# Substitutions in a minibinder directed at an Algimonas DUF985 protein

The target was a DUF985 domain-containing protein from Algimonas.

Target sequence: MVDAAITLIEKHGLLPHPEGGFYRETFRSDIQVETAVGPRSAGTAILYLLNGDDVSRLHKIDADEIWHFHEGAALAIHSLLPDGTACIDVLSPDNPQIVVAAGVWFGAELVERNSYCLVGCTVSPGFEFSGFELADPNMLLQTWPNARNVIARLT

Starting minibinder: RLREYAREFEAAAEAEDLSGMAEAYIKFYRALRADDFTDPREKKRFMKLLFRFAELVNHLRNAQR

Co-folded model of the target and the binder:
């Protein structure tokens, strides 16, 4: 773990996330909205850190998520699309916001492993565990056999 | 061990001991990662509890600022 990552974890009180990396929820709206699965917060935000070999494991949520670049090195965000293809979006100072639509399987890794990246993630409607699912690699390989290497790295 | 670390977390939370809560959280997280669950519903239940523990740490941290 690089010294900058240790400093950021301590400074922001970050904890290990089940998907990988480190996070803290910094905002949860008191405004409620109706959704197909009942009422939810209008939005949530976290700080999220990846460092070295940390990955955001392939997961999906039932809400839109925006990744906001804050500092460090670039991240590769991998999405497994409903048409059976996979894509990569690079989050960096030059491309500082990336949207992942609700229901899309996605994960992330550092472009260069000897580095770190601090990001913000906003979720609308707000994050609930009931909408969160980590991927089973065998299930994903049935629909995305051409993404075998990405699935192996991010599960 | 997961239940043991959950009780450790709960005791620290009752004492409003933020450092103890964070330490127990990390022990619970590591045990959850290492466990070979035979029942996926049990894994999901413990993962839900991990998220709830993180929320409690965050709430106490904000209250103490």
């Amino acid at each position: 773990m690089v010294d900058a990552a240790i400093t950021l974890i301590e400074k922001h009180g970050l904890l290990p996330h089940p998907e990988g990396g480190f996070y803290r929820e910094t905002f949860r709206s008191d405004i409620q909205v109706e959704t197909a699965v009942g009422p939810r917060s209008a939005g949530t935000a976290i700080l999220y850190l990846l460092n070295g070999d940390d990955v955001s494991r392939l997961h999906k949520i039932d809400a839109d998520e925006i990744w906001h670049f804050h500092e460090g090195a670039a991240l590769a965000i991998h999405s497994l699309l409903p048409d059976g293809t996979a894509c990569i979006d690079v989050l960096s100072p030059d491309n500082p916001q990336i949207v992942v639509a609700a229901g899309v399987w996605f994960g992330a890794e550092l472009v260069e492993r000897n580095s770190y990246c601090l990001v913000g993630c906003t979720v609308s409607p707000g994050f609930e565990f009931s909408g969160f699912e980590l991927a089973d690699p065998n299930m994903l390989l049935q629909t995305w056999p051409n993404a075998r290497n990405v699935i192996a790295r991010l599960t | 061990r997961l239940r043991e670390y959950a009780r450790e977390f709960e005791a620290a939370a009752e004492a409003e001991d933020l450092s103890g809560m964070a330490e127990a959280y990390i022990k619970f997280y590591r045990a959850l990662r290492a466990d070979d669950f035979t029942d996926p519903r049990e894994k999901k239940r413990f993962m839900k509890l991990l998220f709830r523990f993180a929320e409690l740490v965050n709430h106490l941290r904000n209250a103490q600022r």

All structures and outcomes described here were computed, and none rests on a measured affinity.

## 1. E55K

Against the target, E55K made for a far worse predicted binder than the starting design, the initial parent. Binder E55, on helix 3, had no consistent target contact, yet reversing its charge left the model without a reliable binding pose. The contacts did not explain this loss.

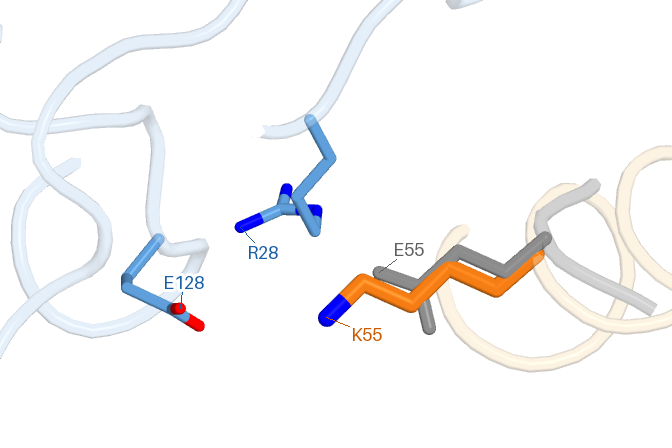
Binder E55K with target R28 and E128, showing the old side chain in gray, the new one in orange and target residues in blue. Dashes in these pictures mark polar contacts in a single prediction; only those that persist from model to model count as bonds in the text.

## 2. Y25E and A54R

Carrying Y25E and A54R, the modelled complex appeared far less stable than the parent's. Binder Y25, on helix 2, had rested against target L15 and P16 and hydrogen-bonded to the P16 backbone, while A54, on helix 3, only grazed target L15 and Y23. The variant could not be placed with confidence. Loss of the ring or crowding by arginine might have been responsible.

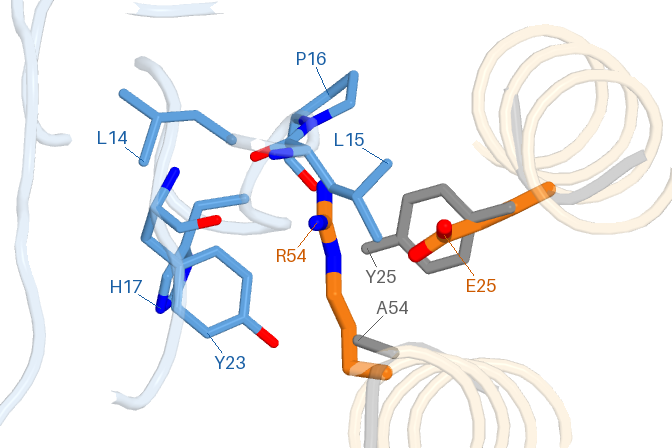
Y25E and A54R, overlaid on the parent's pose, with target L15, P16, H17 and Y23.

## 3. Y29W

For Y29W, the computed outcome was strongly negative for binding. Tryptophan retained this helix 2 position's contact with target P16, and binder N58 and R61 gained interactions. However, binder K44 and M47 lost target F129, and M47 also lost L134. The larger ring may have disturbed the seating of helix 3.

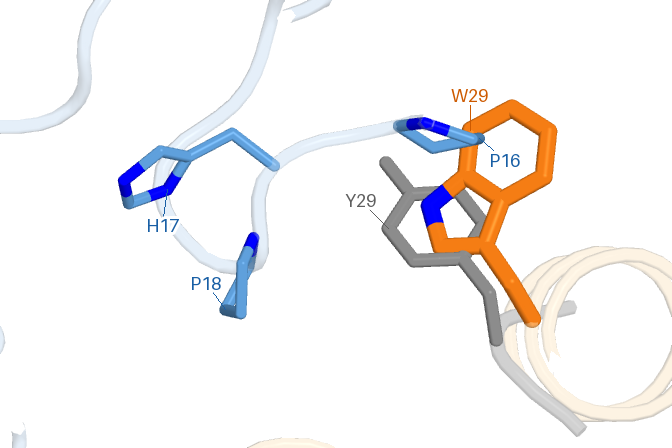
Y29W with target P16, H17 and P18.

## 4. M47I and A54E

Together, M47I and A54E made for a much poorer predicted binder. Binder M47, on helix 3, had lain against target P18, F129, F132 and L134, but the variant had no dependable pose. Branched isoleucine may have fitted badly, or glutamate at 54 may have brought charge too near target L15 and Y23. The two effects could not be separated.

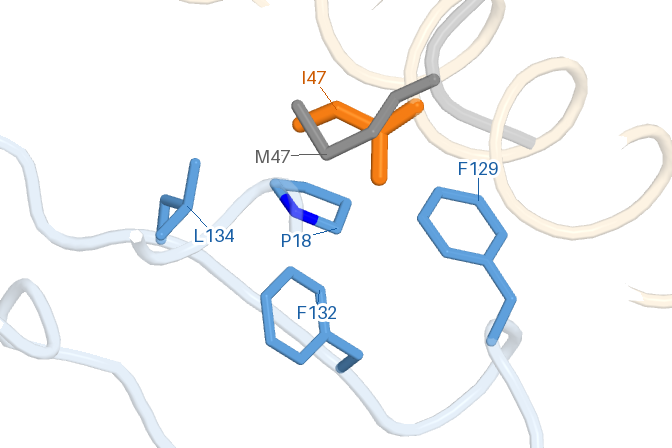
M47I with target P18, F129, F132 and L134.

## 5. Y25V

With Y25V, the predicted complex appeared far less stable than the parent's, and its arrangement was uncertain. Valine is hydrophobic but lacks both the reach to cover target L15 and P16 and a hydroxyl to bond with the backbone. This single substitution suggested that nonpolar character alone was insufficient at binder position 25.

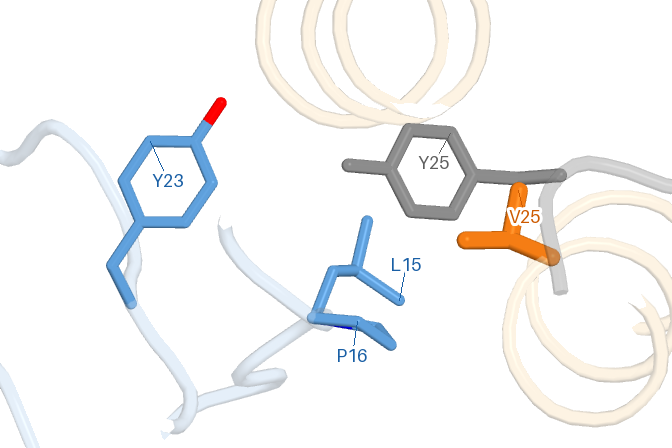
Y25V with target L15, P16 and Y23.

## 6. Y25F and F51Y

The computed effect of Y25F with F51Y was strongly unfavorable for binding. No convincing pose emerged. Phenylalanine at binder position 25 removed the hydroxyl available to the target P16 backbone. Tyrosine at 51, on helix 3, added one to a ring that had nestled among target H17, P18, F127, F129 and F132. Either a lost hydrogen bond or a buried polar group could have been costly.

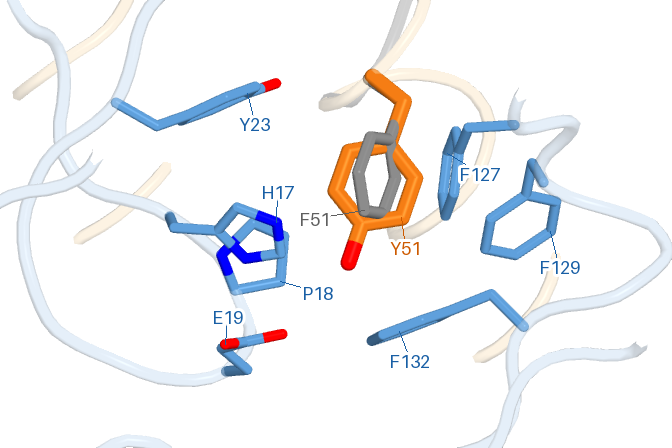
F51Y, overlaid on the parent's pose, with target H17, P18, Y23, F127, F129 and F132.

## 7. Y25W and L50Y

Y25W and L50Y gave a far worse predicted binder, without a well-defined placement on the target. Both enlarged binder side chains facing the same short stretch: Y25 had met target L15 and P16, and L50, on helix 3, had met P18. Crowding was plausible, although neither substitution was isolated.

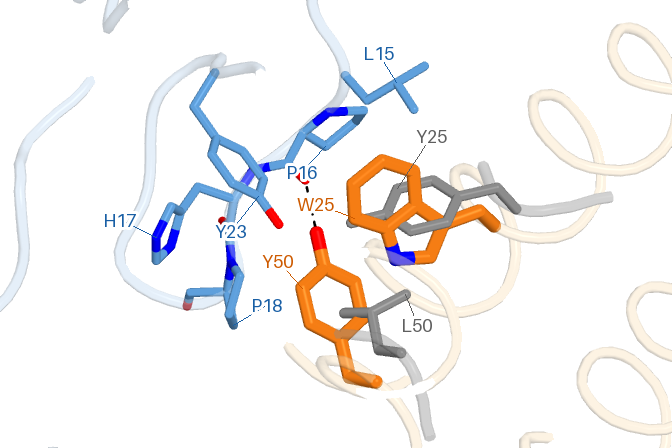
Y25W and L50Y with target L15, P16, H17, P18 and Y23.

## 8. F51W and R61K

Carrying F51W and R61K, the modelled complex appeared much less stable, and its pose was unresolved. Tryptophan may have been too large for the aromatic site occupied by binder F51. Binder R61, later in helix 3, had touched target G13 and R24; lysine kept the positive charge near R24 but lacked arginine's flat guanidinium group. Either change could have contributed.

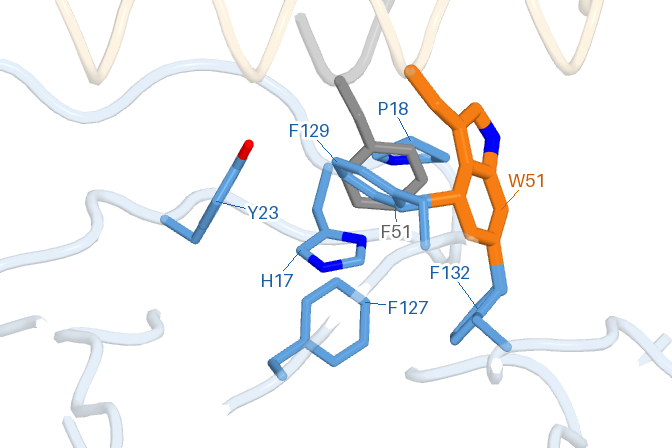
F51W with target H17, P18, Y23, F127, F129 and F132.

## 9. M47E

For M47E, the computed outcome was strongly positive for binding, and this variant became the parent. Whereas methionine had engaged target P18, F129, F132 and L134, glutamate merely brushed L134, and the binder shifted. Binder A22 and I26 now reached target L15, and A54 reached F129, while K44 and K48 left F129 and F51 left H17. The gain probably came from this repositioning, perhaps encouraged by a charged side chain withdrawing from a nonpolar patch.

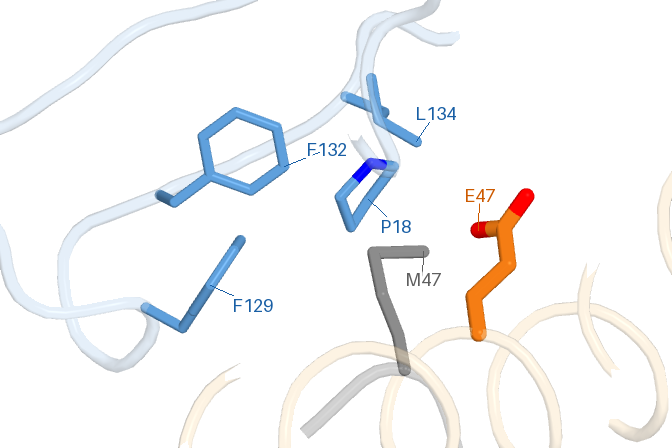
M47E with target P18, F129, F132 and L134.

## 10. A54M and N58L

Against the target, A54M and N58L made for a far worse predicted binder than the new parent. Methionine extended binder position 54 from target F129 to L15 and Y23 as well. Leucine at 58, on helix 3, gave up asparagine's hydrogen bond to target Y23 and scarcely reached Y23 or E25. Binder E55 and R65 also lost hydrogen bonds to the backbones of target F129 and T26, respectively. The added nonpolar contact apparently did not compensate.

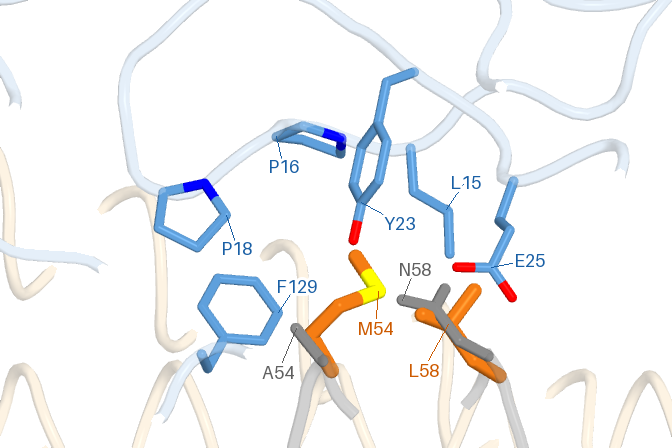
A54M and N58L with target L15, P16, P18, Y23, E25 and F129.

## 11. Y25H

With Y25H, the predicted complex appeared far less stable, although histidine preserved both the packing and the backbone hydrogen bond at target P16. Elsewhere, binder E47 gained a salt bridge to target R57, A54 reached P18, N58 switched its hydrogen bond from Y23 to E25, and E55 lost its bond to the F129 backbone. The shorter ring may have satisfied P16 only by displacing the rest of the binder.

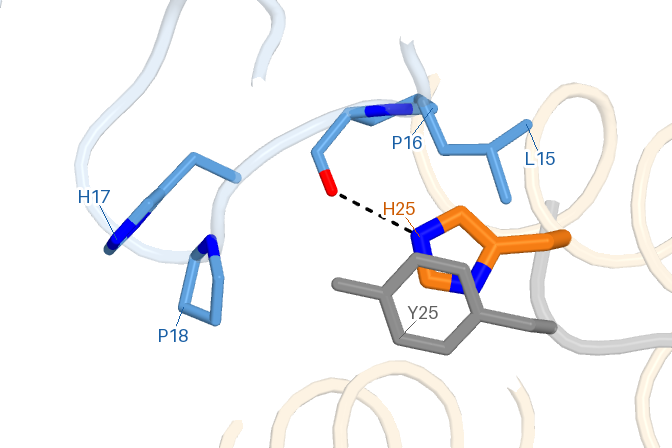
Y25H with target L15, P16, H17 and P18.

## 12. A22E and N58D

The computed effect of A22E with N58D was favorable for binding, and both were carried forward. Binder E22, on helix 2, still lay against target L15. D58 kept the packing and hydrogen bond with target Y23, despite bringing negative charge near target E25. Binder A54 gained target P18, while E55 lost its interactions with F129. A carboxylate may accept the tyrosine's hydrogen bond more strongly, but neither substitution could be credited alone.

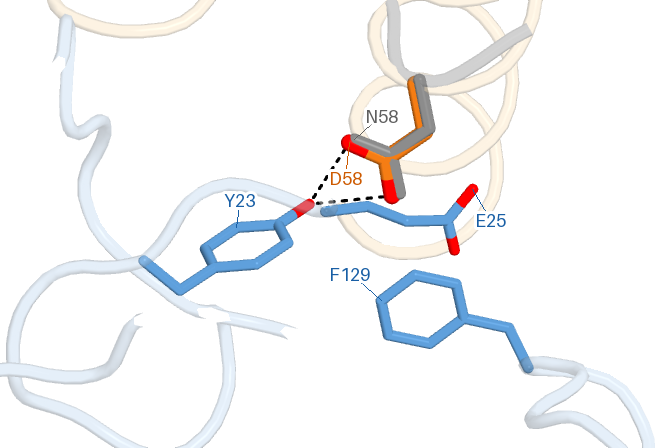
N58D with target Y23, E25 and F129.

## 13. N62R

N62R left predicted binding essentially unchanged and was not retained. On binder helix 3, a hydrogen bond to target E25 became a salt bridge, but the arginine also lay against the similarly charged target R28. Attraction and repulsion may have offset each other. Binder E55 regained target F129 as A54 lost P18.

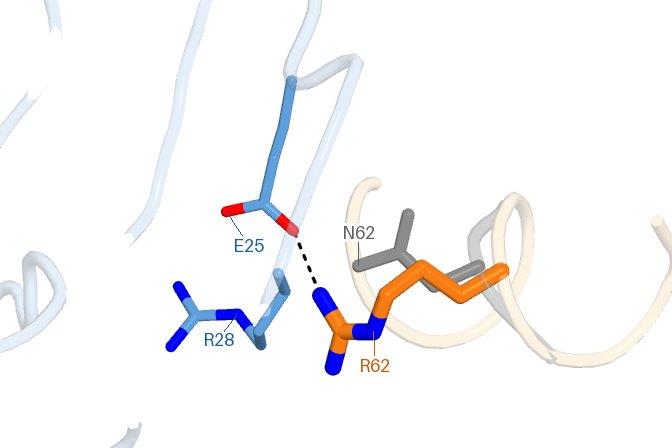
N62R with target E25 and R28.

## 14. R30Y

Carrying R30Y, the modelled complex appeared about as stable as the parent's, which was kept. Binder R30, on helix 2, had no lasting target contact. Tyrosine reached target P16, and binder Y29 gained a hydrogen bond to the target H17 backbone. Further contact with P16, already covered by binder Y25, I26 and Y29, seemed to add little.

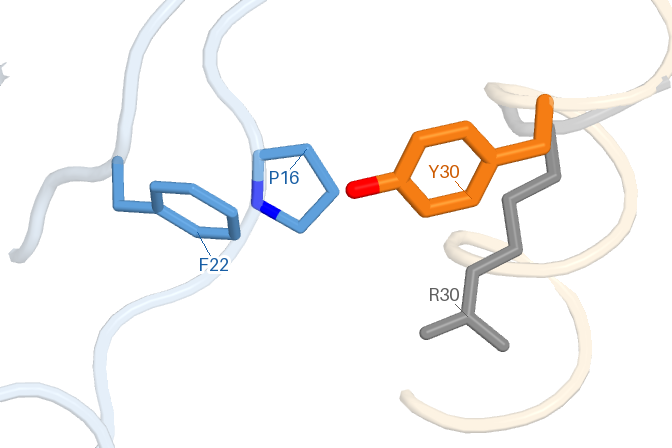
R30Y with target P16 and F22.

## 15. R41G and N62R

For R41G with N62R, the computed outcome was flat for binding, and neither was adopted. Binder position 41, on helix 3, made no regular target contact with either residue. R62 again lay against target R28, this time without the E25 salt bridge, and E55 again gained F129 as A54 lost P18. The similar result suggested that the bridge mattered little.

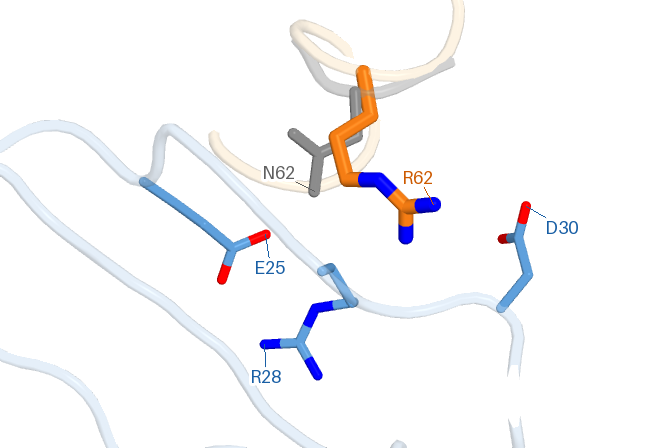
N62R with target E25, R28 and D30.

## 16. E22I

E22I made for a worse predicted binder than the parent. Isoleucine still touched target L15, but binder I26 and R61 both lost that contact. Its branched side chain may have obstructed these neighbors in a way that small alanine and flexible glutamate had not.

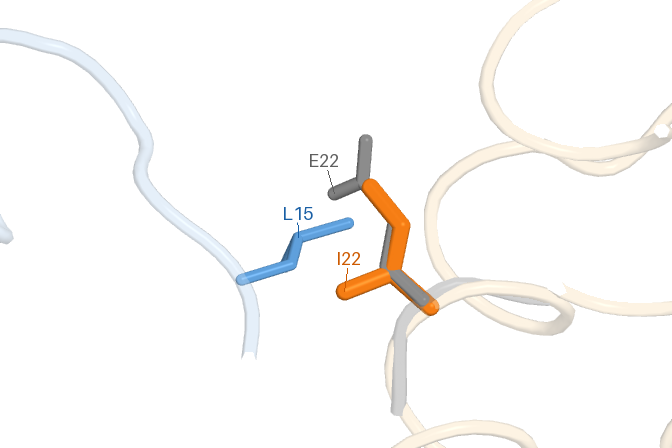
E22I with target L15.

## The resulting design and the target's preferences

The best design was variant 12, carrying A22E, M47E and N58D. Its interface was modelled with confidence, and its predicted binding was far better than that of the starting design.

Final sequence: RLREYAREFEAAAEAEDLSGMEEAYIKFYRALRADDFTDPREKKRFEKLLFRFAELVDHLRNAQR

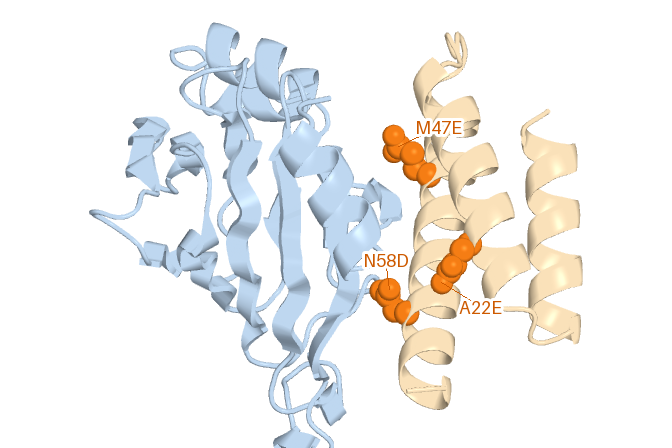
The final complex, with the target in pale blue, the binder in pale orange and substituted side chains as orange spheres.

The predictions favored a binder that covered target L15 and P16 with helix 2, using E22, Y25, I26 and Y29. Tyrosine at 25 supplied both a ring and a hydrogen bond to the backbone, and every variant replacing it fared far worse. On helix 3, binder L50 and A54 met target P18, while F51 lay among P18, F129, F132 and L134. Leucine, alanine and phenylalanine remained the preferred residues there, although their larger replacements were tested only in pairs. Glutamate was favored over methionine at 47, despite making less contact.

Farther along, the models favored a short hydrogen-bonding side chain at binder position 58 for target Y23, with R61, N62 and R65 bonding to the target G13 backbone, E25 and the T26 backbone, respectively. They disfavored lysine at 55, tryptophan at 29 and isoleucine at 22, and offered no reward for the added contacts of Y30 or R62.